# Tuning a minibinder against an actinomycete AMP-binding enzyme

The target, an AMP-binding enzyme from Actinomycetes (possibly one domain of it): MSRFTTEMFANAAASPRGIATGDPHAPLFQTWGEIHAVARQIAGGLAEVGVEPGHAVGVLAGMPVDIAPLVQGVWIRGASITMLHQPTPRTDLIQWAEDTLRVVRMINADVVVVGEPFEPAVDVLRQHGIRVALISELRKGPSIAPSRWASRTWRCSS

The starting binder, 85 residues long: MSKLYFVTQRLDDEDRSASIKYIVEAEDEDDLLERISVSHSYFAQIALALIADFGDITVFEPEDVTFDSDGKSYEIEEIIEVDDN

Structure prediction before any mutation:
């Protein structure tokens, strides 16, 4: 069943293609192989915080350099990913956190992953009983192989 | 008065597809559909690159996104308004 998914991630690991991010005048380029290596560590970090295949992960992250490996990492773990609505400097963080708690309950998210620039929201999320994991810590997780239960949001129809 | 919507969007490339999920704040469903139609989420473009055999993409901060991948498609699978408690 997961042979196709395993082959897709193996192709990603070997691919010379990639993603350009950052400053248009001095872009950072990373191959999908480089992204995949980080994604496997993120998947291991997710496993360590209790994310299992079939679980849901909410995400509050603004940087493409973080989002690319995170999407792949969540899918490698076999979980689903939902991008949460983002607060602005003018947002009432208490109301935003209450709204976010309703979303977390509706999607049955096991954790909210937070990255730049949303670290200031971590405390208010935790005060509302929401489990939070930092991308910066997940990146340091043990590398794991793709789950045979690749994300329900990622399929190959044949 | 704004509302929160849970959106599931299907991304297709040939015989591959993925469903991505995100929360959008909008005044109503008409406003939501307009925001989706004129806005390109780099989340969606990154996800599409992953299913389109890992094609090259360019994503600069923010809304400066380039993805030249004709033949890709997407459709809204589901829109659910998040209830107020």
């Amino acid at each position: 069943m997961s042979r196709f998914t395993t082959e897709m991630f193996a192709n990603a690991a070997a691919s010379p293609r990639g993603i350009a991010t950052g400053d248009p005048h001095a872009p950072l380029f990373q191959t999908w192989g480089e992204i995949h290596a980080v994604a496997r560590q993120i998947a291991g970090g997710l496993a360590e915080v209790g994310v299992e295949p079939g679980h849901a992960v909410g995400v509050l992250a603004g940087m493409p350099v973080d989002i690319a490996p995170l999407v792949q990492g969540v899918w490698i773990r076999g979980a689903s990913i939902t991008m949460l609505h983002q607060p602005t400097p003018r947002t009432d963080l208490i109301q935003w956190a209450e709204d976010t708690l309703r979303v977390v309950r509706m999607i049955n998210a096991d954790v909210v992953v937070v990255g730049e620039p949303f670290e200031p929201a971590v405390d208010v999320l935790r005060q509302h009983g929401i489990r939070v994991a930092l991308i910066s810590e997940l990146r340091k997780g043990p590398s794991i192989a793709p789950s045979r239960w690749a994300s329900r949001t990622w399929r190959c129809s044949s | 008065m704004s509302k929160l919507y849970f959106v599931t969007q299907r991304l297709d490339d040939e015989d591959r597809s993925a469903s991505i999920k995100y929360i959008v704040e909008a005044e109503d469903e008409d406003d939501l559909l307009e925001r989706i139609s004129v806005s390109h989420s780099y989340f969606a473009q990154i996800a599409l690159a992953l299913i389109a055999d890992f094609g090259d993409i360019t994503v600069f901060e923010p809304e400066d996104v380039t993805f030249d991948s004709d033949g890709k498609s997407y459709e809204i699978e589901e829109i659910i308004e998040v209830d107020d408690n």

Binder strand 2 pairs with the target backbone at M83, and strand 3 pairs at target G18 and A20. Binder helix 2 lies against a nonpolar surface that includes target I67, V71 and W75, and the following loop meets target W32. Strand 1 reaches the target helix bearing D99 and M106.

Every structure here is modeled, and every binding outcome is a prediction, not a measurement. Each variant is built on and compared with the reference, the best design so far. Substitutions always belong to the binder.

## Helix 2 and the flanking strands

If the binder takes on G55Q and V59T, its engagement with the target will likely be greatly impaired. Binder V59 pairs with the backbone of target A20 and rests against target P64, whereas T59 holds no steady contact. Position 55 loses its backbone hydrogen bond to target W32, and the pose shifts. Threonine is shaped like valine but is polar, which may suit this spot poorly, though either substitution could be responsible.

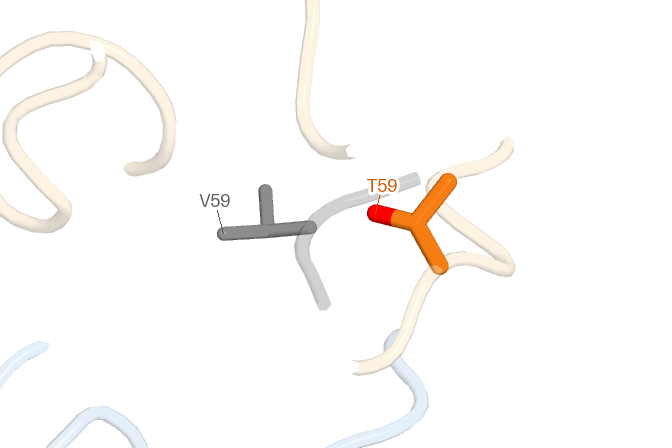
V59T, with the old binder laid onto the new pose, the old side chain gray and the new one orange; target residues, blue in other close-ups, are too distant to draw. Dashes in these pictures mark polar contacts in a single prediction; only those that persist from model to model count as bonds in the text.

Once S19G, A47S and A49I are in the sequence, predicted affinity is far lower. The model cannot place this binder reliably, so its new contacts are unknown. In the reference, binder S19 pairs with target T153, A47 grazes target W75, and A49 meets target W32. Glycine might loosen the strand, or isoleucine might crowd the tryptophan.

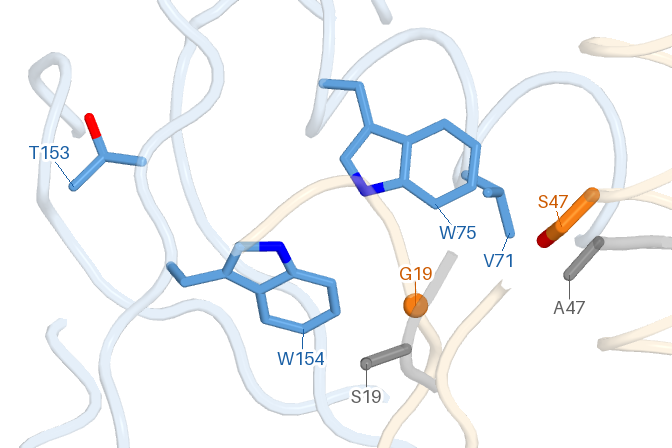
S19G and A47S near target V71, W75, T153 and W154.

With I51A and D56V, the computed affinity falls. Alanine gives up the contact that binder I51 makes with target W154. Binder D56 lies against target R17 and hydrogen-bonds to the backbone of target G18, a bond that valine's side chain cannot form. Either loss could matter.

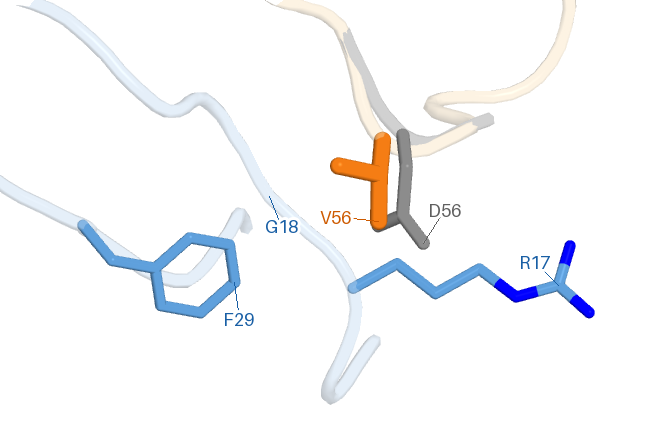
D56V beside target R17, G18 and F29.

## Along strands 2 and 3

When A18V and K21N are introduced into the reference, predicted binding is essentially unchanged. Binder N21 keeps the backbone pairing with target M83 and adds hydrogen bonds to target I81 and T82, but leaves target T153. Binder V18 retains target W75 and loses W154. The gains and losses may cancel, and the reference stays.

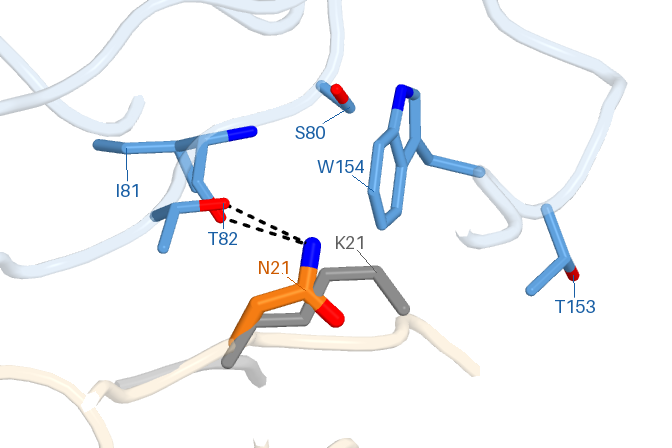
K21N near target I81, T82 and T153.

The E25G/F60Y variant looks like a wash in the model and is not kept. Binder E25 only brushes target H85, so glycine has little contact to lose. Tyrosine preserves the aromatic ring at 60, covering the same target stretch of T21 through P24, plus P27, and also reaching A20.

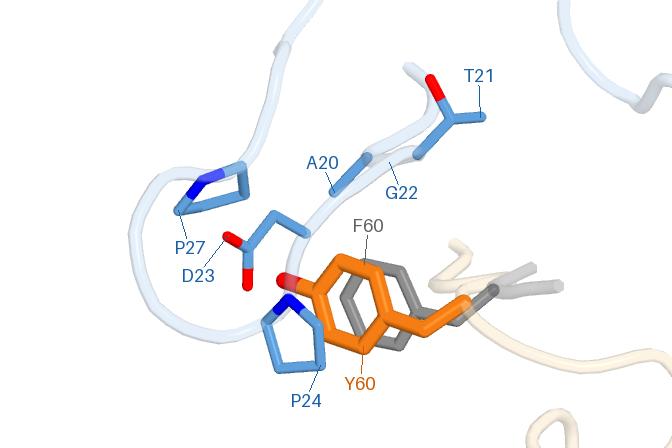
F60Y against target A20 through P24 and P27.

## Strand 1 and the loop after helix 2

If the binder takes on F6E, R16L and F54L, its engagement will likely be impaired. Binder F6 touches target T82, M106 and I107, but glutamate keeps only M106 and brings a charge to a largely nonpolar patch. Position 16 trades target M8 for F4. Binder F54 sits against target A12 and W32, while L54 finds no stable partner. Lost hydrophobic contact is a plausible cause.

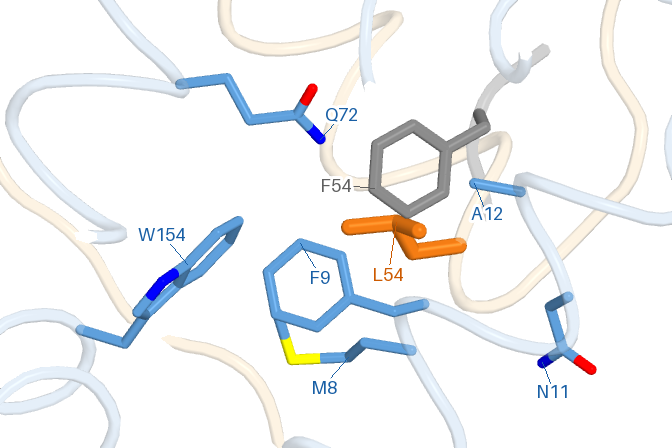
F54L near target M8, F9, N11 and A12, with the old binder laid onto the new pose.

Once L4P, I23V and F54N are in place, affinity is expected to be much lower. Binder P4 loses target H85, and proline generally fits strands poorly. Binder V23 keeps its backbone pairing but loses target T82. The small, polar N54 abandons target A12 and W32. Binder E25 also ends up near the like-charged target D99, adding another possible cost.

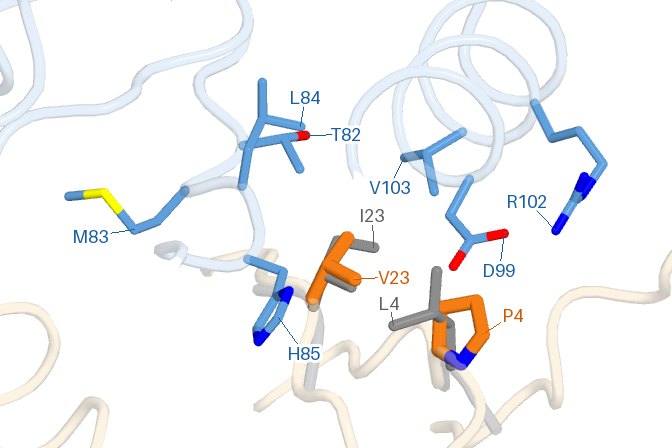
I23V and L4P near target T82 through H85, D99 and V103.

With F6L and G55Q, predicted affinity rises sharply, and this variant becomes the reference. Binder L6 lets go of target T82 but still offers a nonpolar side chain to target M106 and I107. Binder Q55 keeps the backbone hydrogen bond to target W32. Elsewhere, binder K21 gains pairing with target I81, I51 reaches target W75, and D53 bonds to target N11, while A49 loses target W32.

Neither substitution can take sole credit. Still, G55Q is evidently tolerable here, which casts suspicion on V59T, or that particular combination, in the first variant.

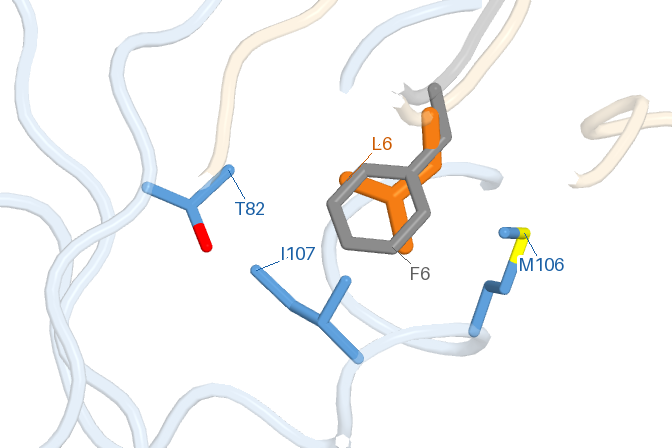
F6L beside target T82, M106 and I107.

## The paired strands and their neighbors

When I23V and I57D enter the new reference, modeled binding is weakened. Valine reproduces the contacts of binder I23. By contrast, D57 loses the backbone pairing with target G18 and A20 and the side-chain contact with target I19 and W32, and the pose shifts. A charge in this hydrophobic strand position is the likelier culprit.

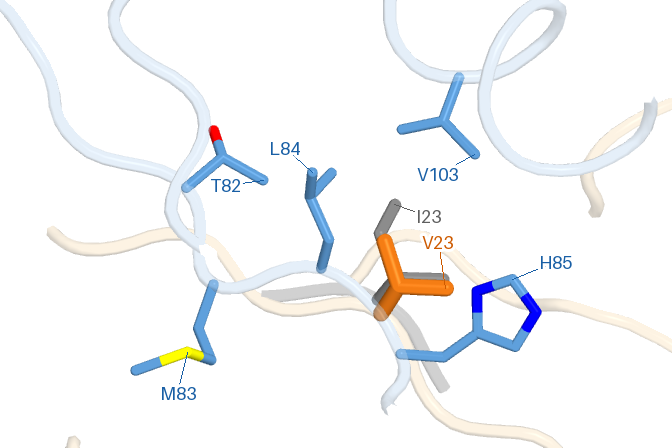
I23V near target M83, L84, H85 and V103.

The K21L/F54L variant looks like a large step backward in the prediction. Binder L21 preserves the strand pairing. Binder L54 still reaches target A12 and W32, but loses target F9 and the backbone bond to target R17, while neighboring D53 loses hydrogen bonds to target N11 and R17. The phenyl ring may help seat the whole loop, although K21L could also contribute.

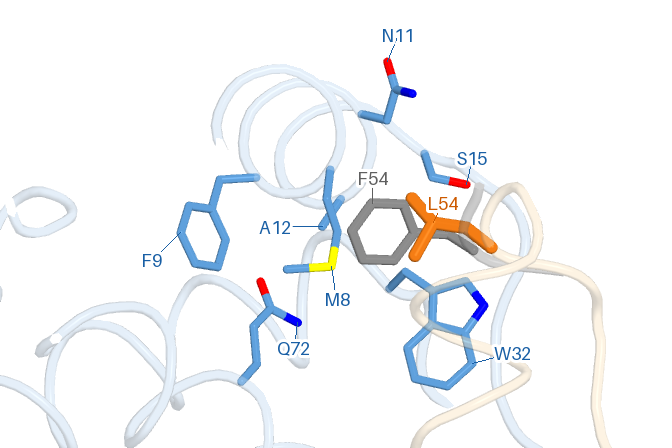
F54L among target M8, F9, N11, A12 and W32.

If the binder takes on S19T, I23V and F60Y, its engagement will likely be enhanced, and this variant becomes the reference. Binder T19, like the serine in the preceding reference, only skims the target. Binder V23 keeps the same partners, and Y60 keeps all but target A20. Binder I57 loses target W32. These contacts do not explain the gain. Threonine and valine both favor strands, so a steadier strand 2 is one possibility.

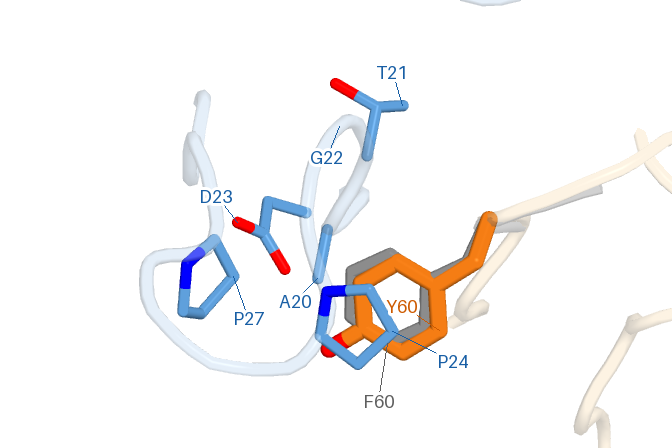
F60Y alongside target A20 through P24 and P27.

Once Y42M, I57V and D84A are added, computed affinity is lower. Binder Y42 hydrogen-bonds to the backbone of target G62 and touches target G62, P64 and I67; methionine, with no ring or hydroxyl, retains only P64. Alanine removes the salt bridge between binder D84 and target R102. Binder V57 keeps the isoleucine's contacts, so suspicion falls mainly on the other two changes.

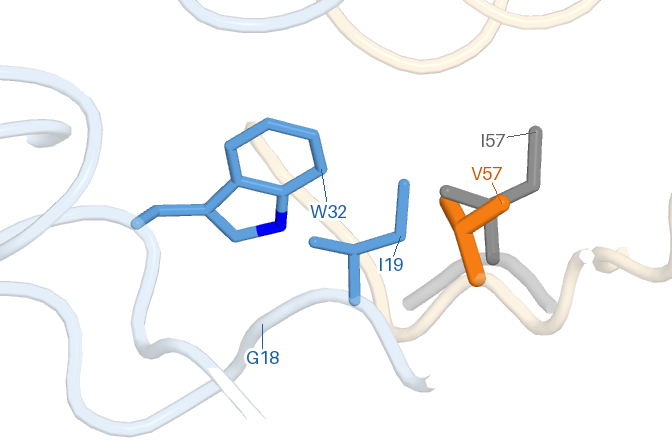
I57V near target G18, I19 and W32.

## The loops and the ring at position 60

With L4K, D15E and F54M, predicted affinity falls steeply. Binder K4 gains a salt bridge to target D99, and position 15 remains without a steady partner. Binder M54 loses target F9 and the backbone bond to target R17, and D53 loses its links to target N11 and R17. This echoes the K21L/F54L variant, suggesting that hydrophobicity alone cannot replace the ring at 54.

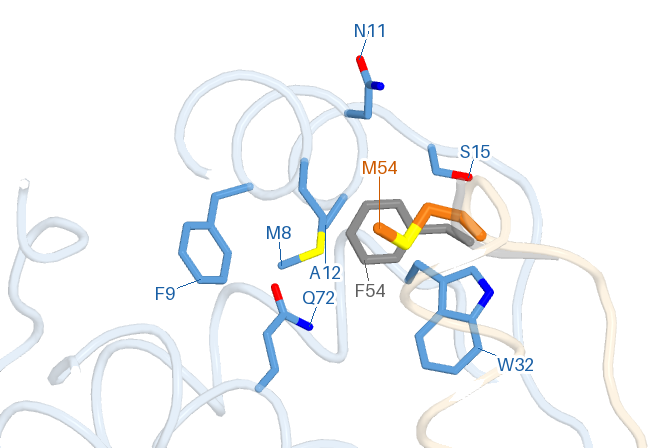
F54M among target M8, F9, N11, A12 and W32.

When D15Q, R16W and Y60L are introduced, binding is predicted to weaken. Binder Q15 gains backbone pairing with target S157, and W16 spreads across target F4, E7, M8 and W154 through C156. However, L60 loses target G22 and D23, perhaps because leucine cannot lie along the loop as a flat ring does. Added contacts do not guarantee a better design.

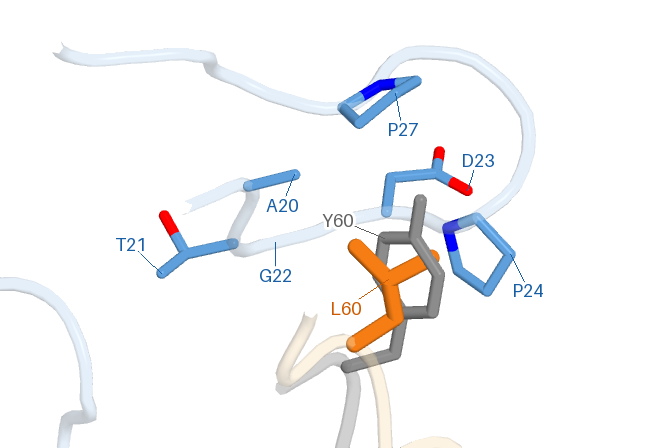
Y60L beside target T21, G22, D23, P24 and P27.

The Y60E/E81V/N85R variant looks like a major step backward in the model. Binder E60 has no lasting contact with the target loop, possibly because it lacks a ring and repels target D23. Binder Y42 also loses target G62 and I67. Position 81 has little contact to give up, and a new salt bridge from binder R85 to target D99 does not rescue the variant.

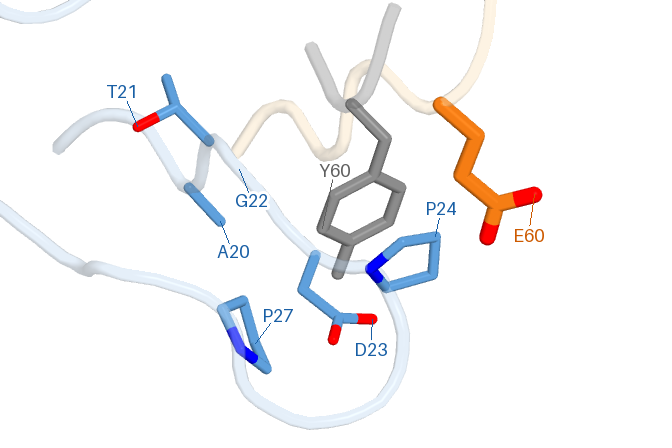
Y60E near target T21, G22, D23, P24 and P27.

## What this target wants

The best design carries F6L, S19T, I23V, G55Q and F60Y. It is predicted to bind far better than the start, with a confidently modeled interface.

Its sequence: MSKLYLVTQRLDDEDRSATIKYVVEAEDEDDLLERISVSHSYFAQIALALIADFQDITVYEPEDVTFDSDGKSYEIEEIIEVDDN

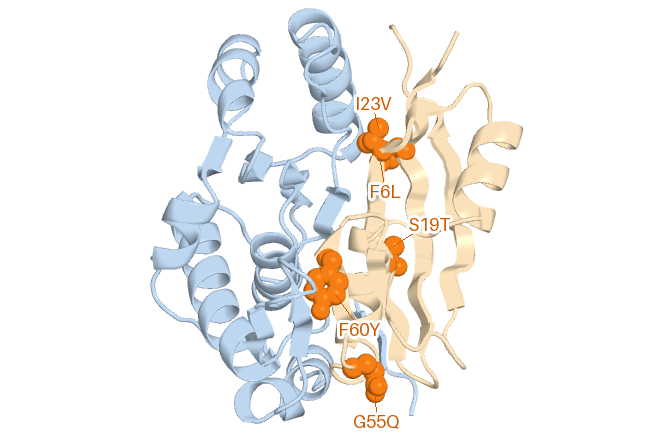
The final complex, with the target pale blue, the binder pale orange and side chains that differ from the start as orange spheres.

Because substitutions always came in groups, the preferences at single positions are inferences. The predictions favor backbone pairing through binder 21 and 23 with target I81 and M83, and through binder 57 and 59 with target G18 and A20, with branched nonpolar side chains at 23, 57 and 59. They favor phenylalanine at 54 against target F9, A12 and W32, an aromatic ring at 60 along the target T21–P27 stretch, and tyrosine at 42 beside target G62.

Leucine at binder 6, together with glutamine at 55, suits the model well. Binder F43, I46, L50 and I51 cover the central nonpolar surface, though only I51 was varied. Binder D53, D56 and D84 supply polar links to target R17, G18 and R102.

The predictions argue against acidic residues at binder 6, 57 or 60, giving up the rings at 42, 54 or 60, and putting glycine or proline at contacting strand positions. A new salt bridge or extra contact at the edge does not appear to repay the loss of these anchors.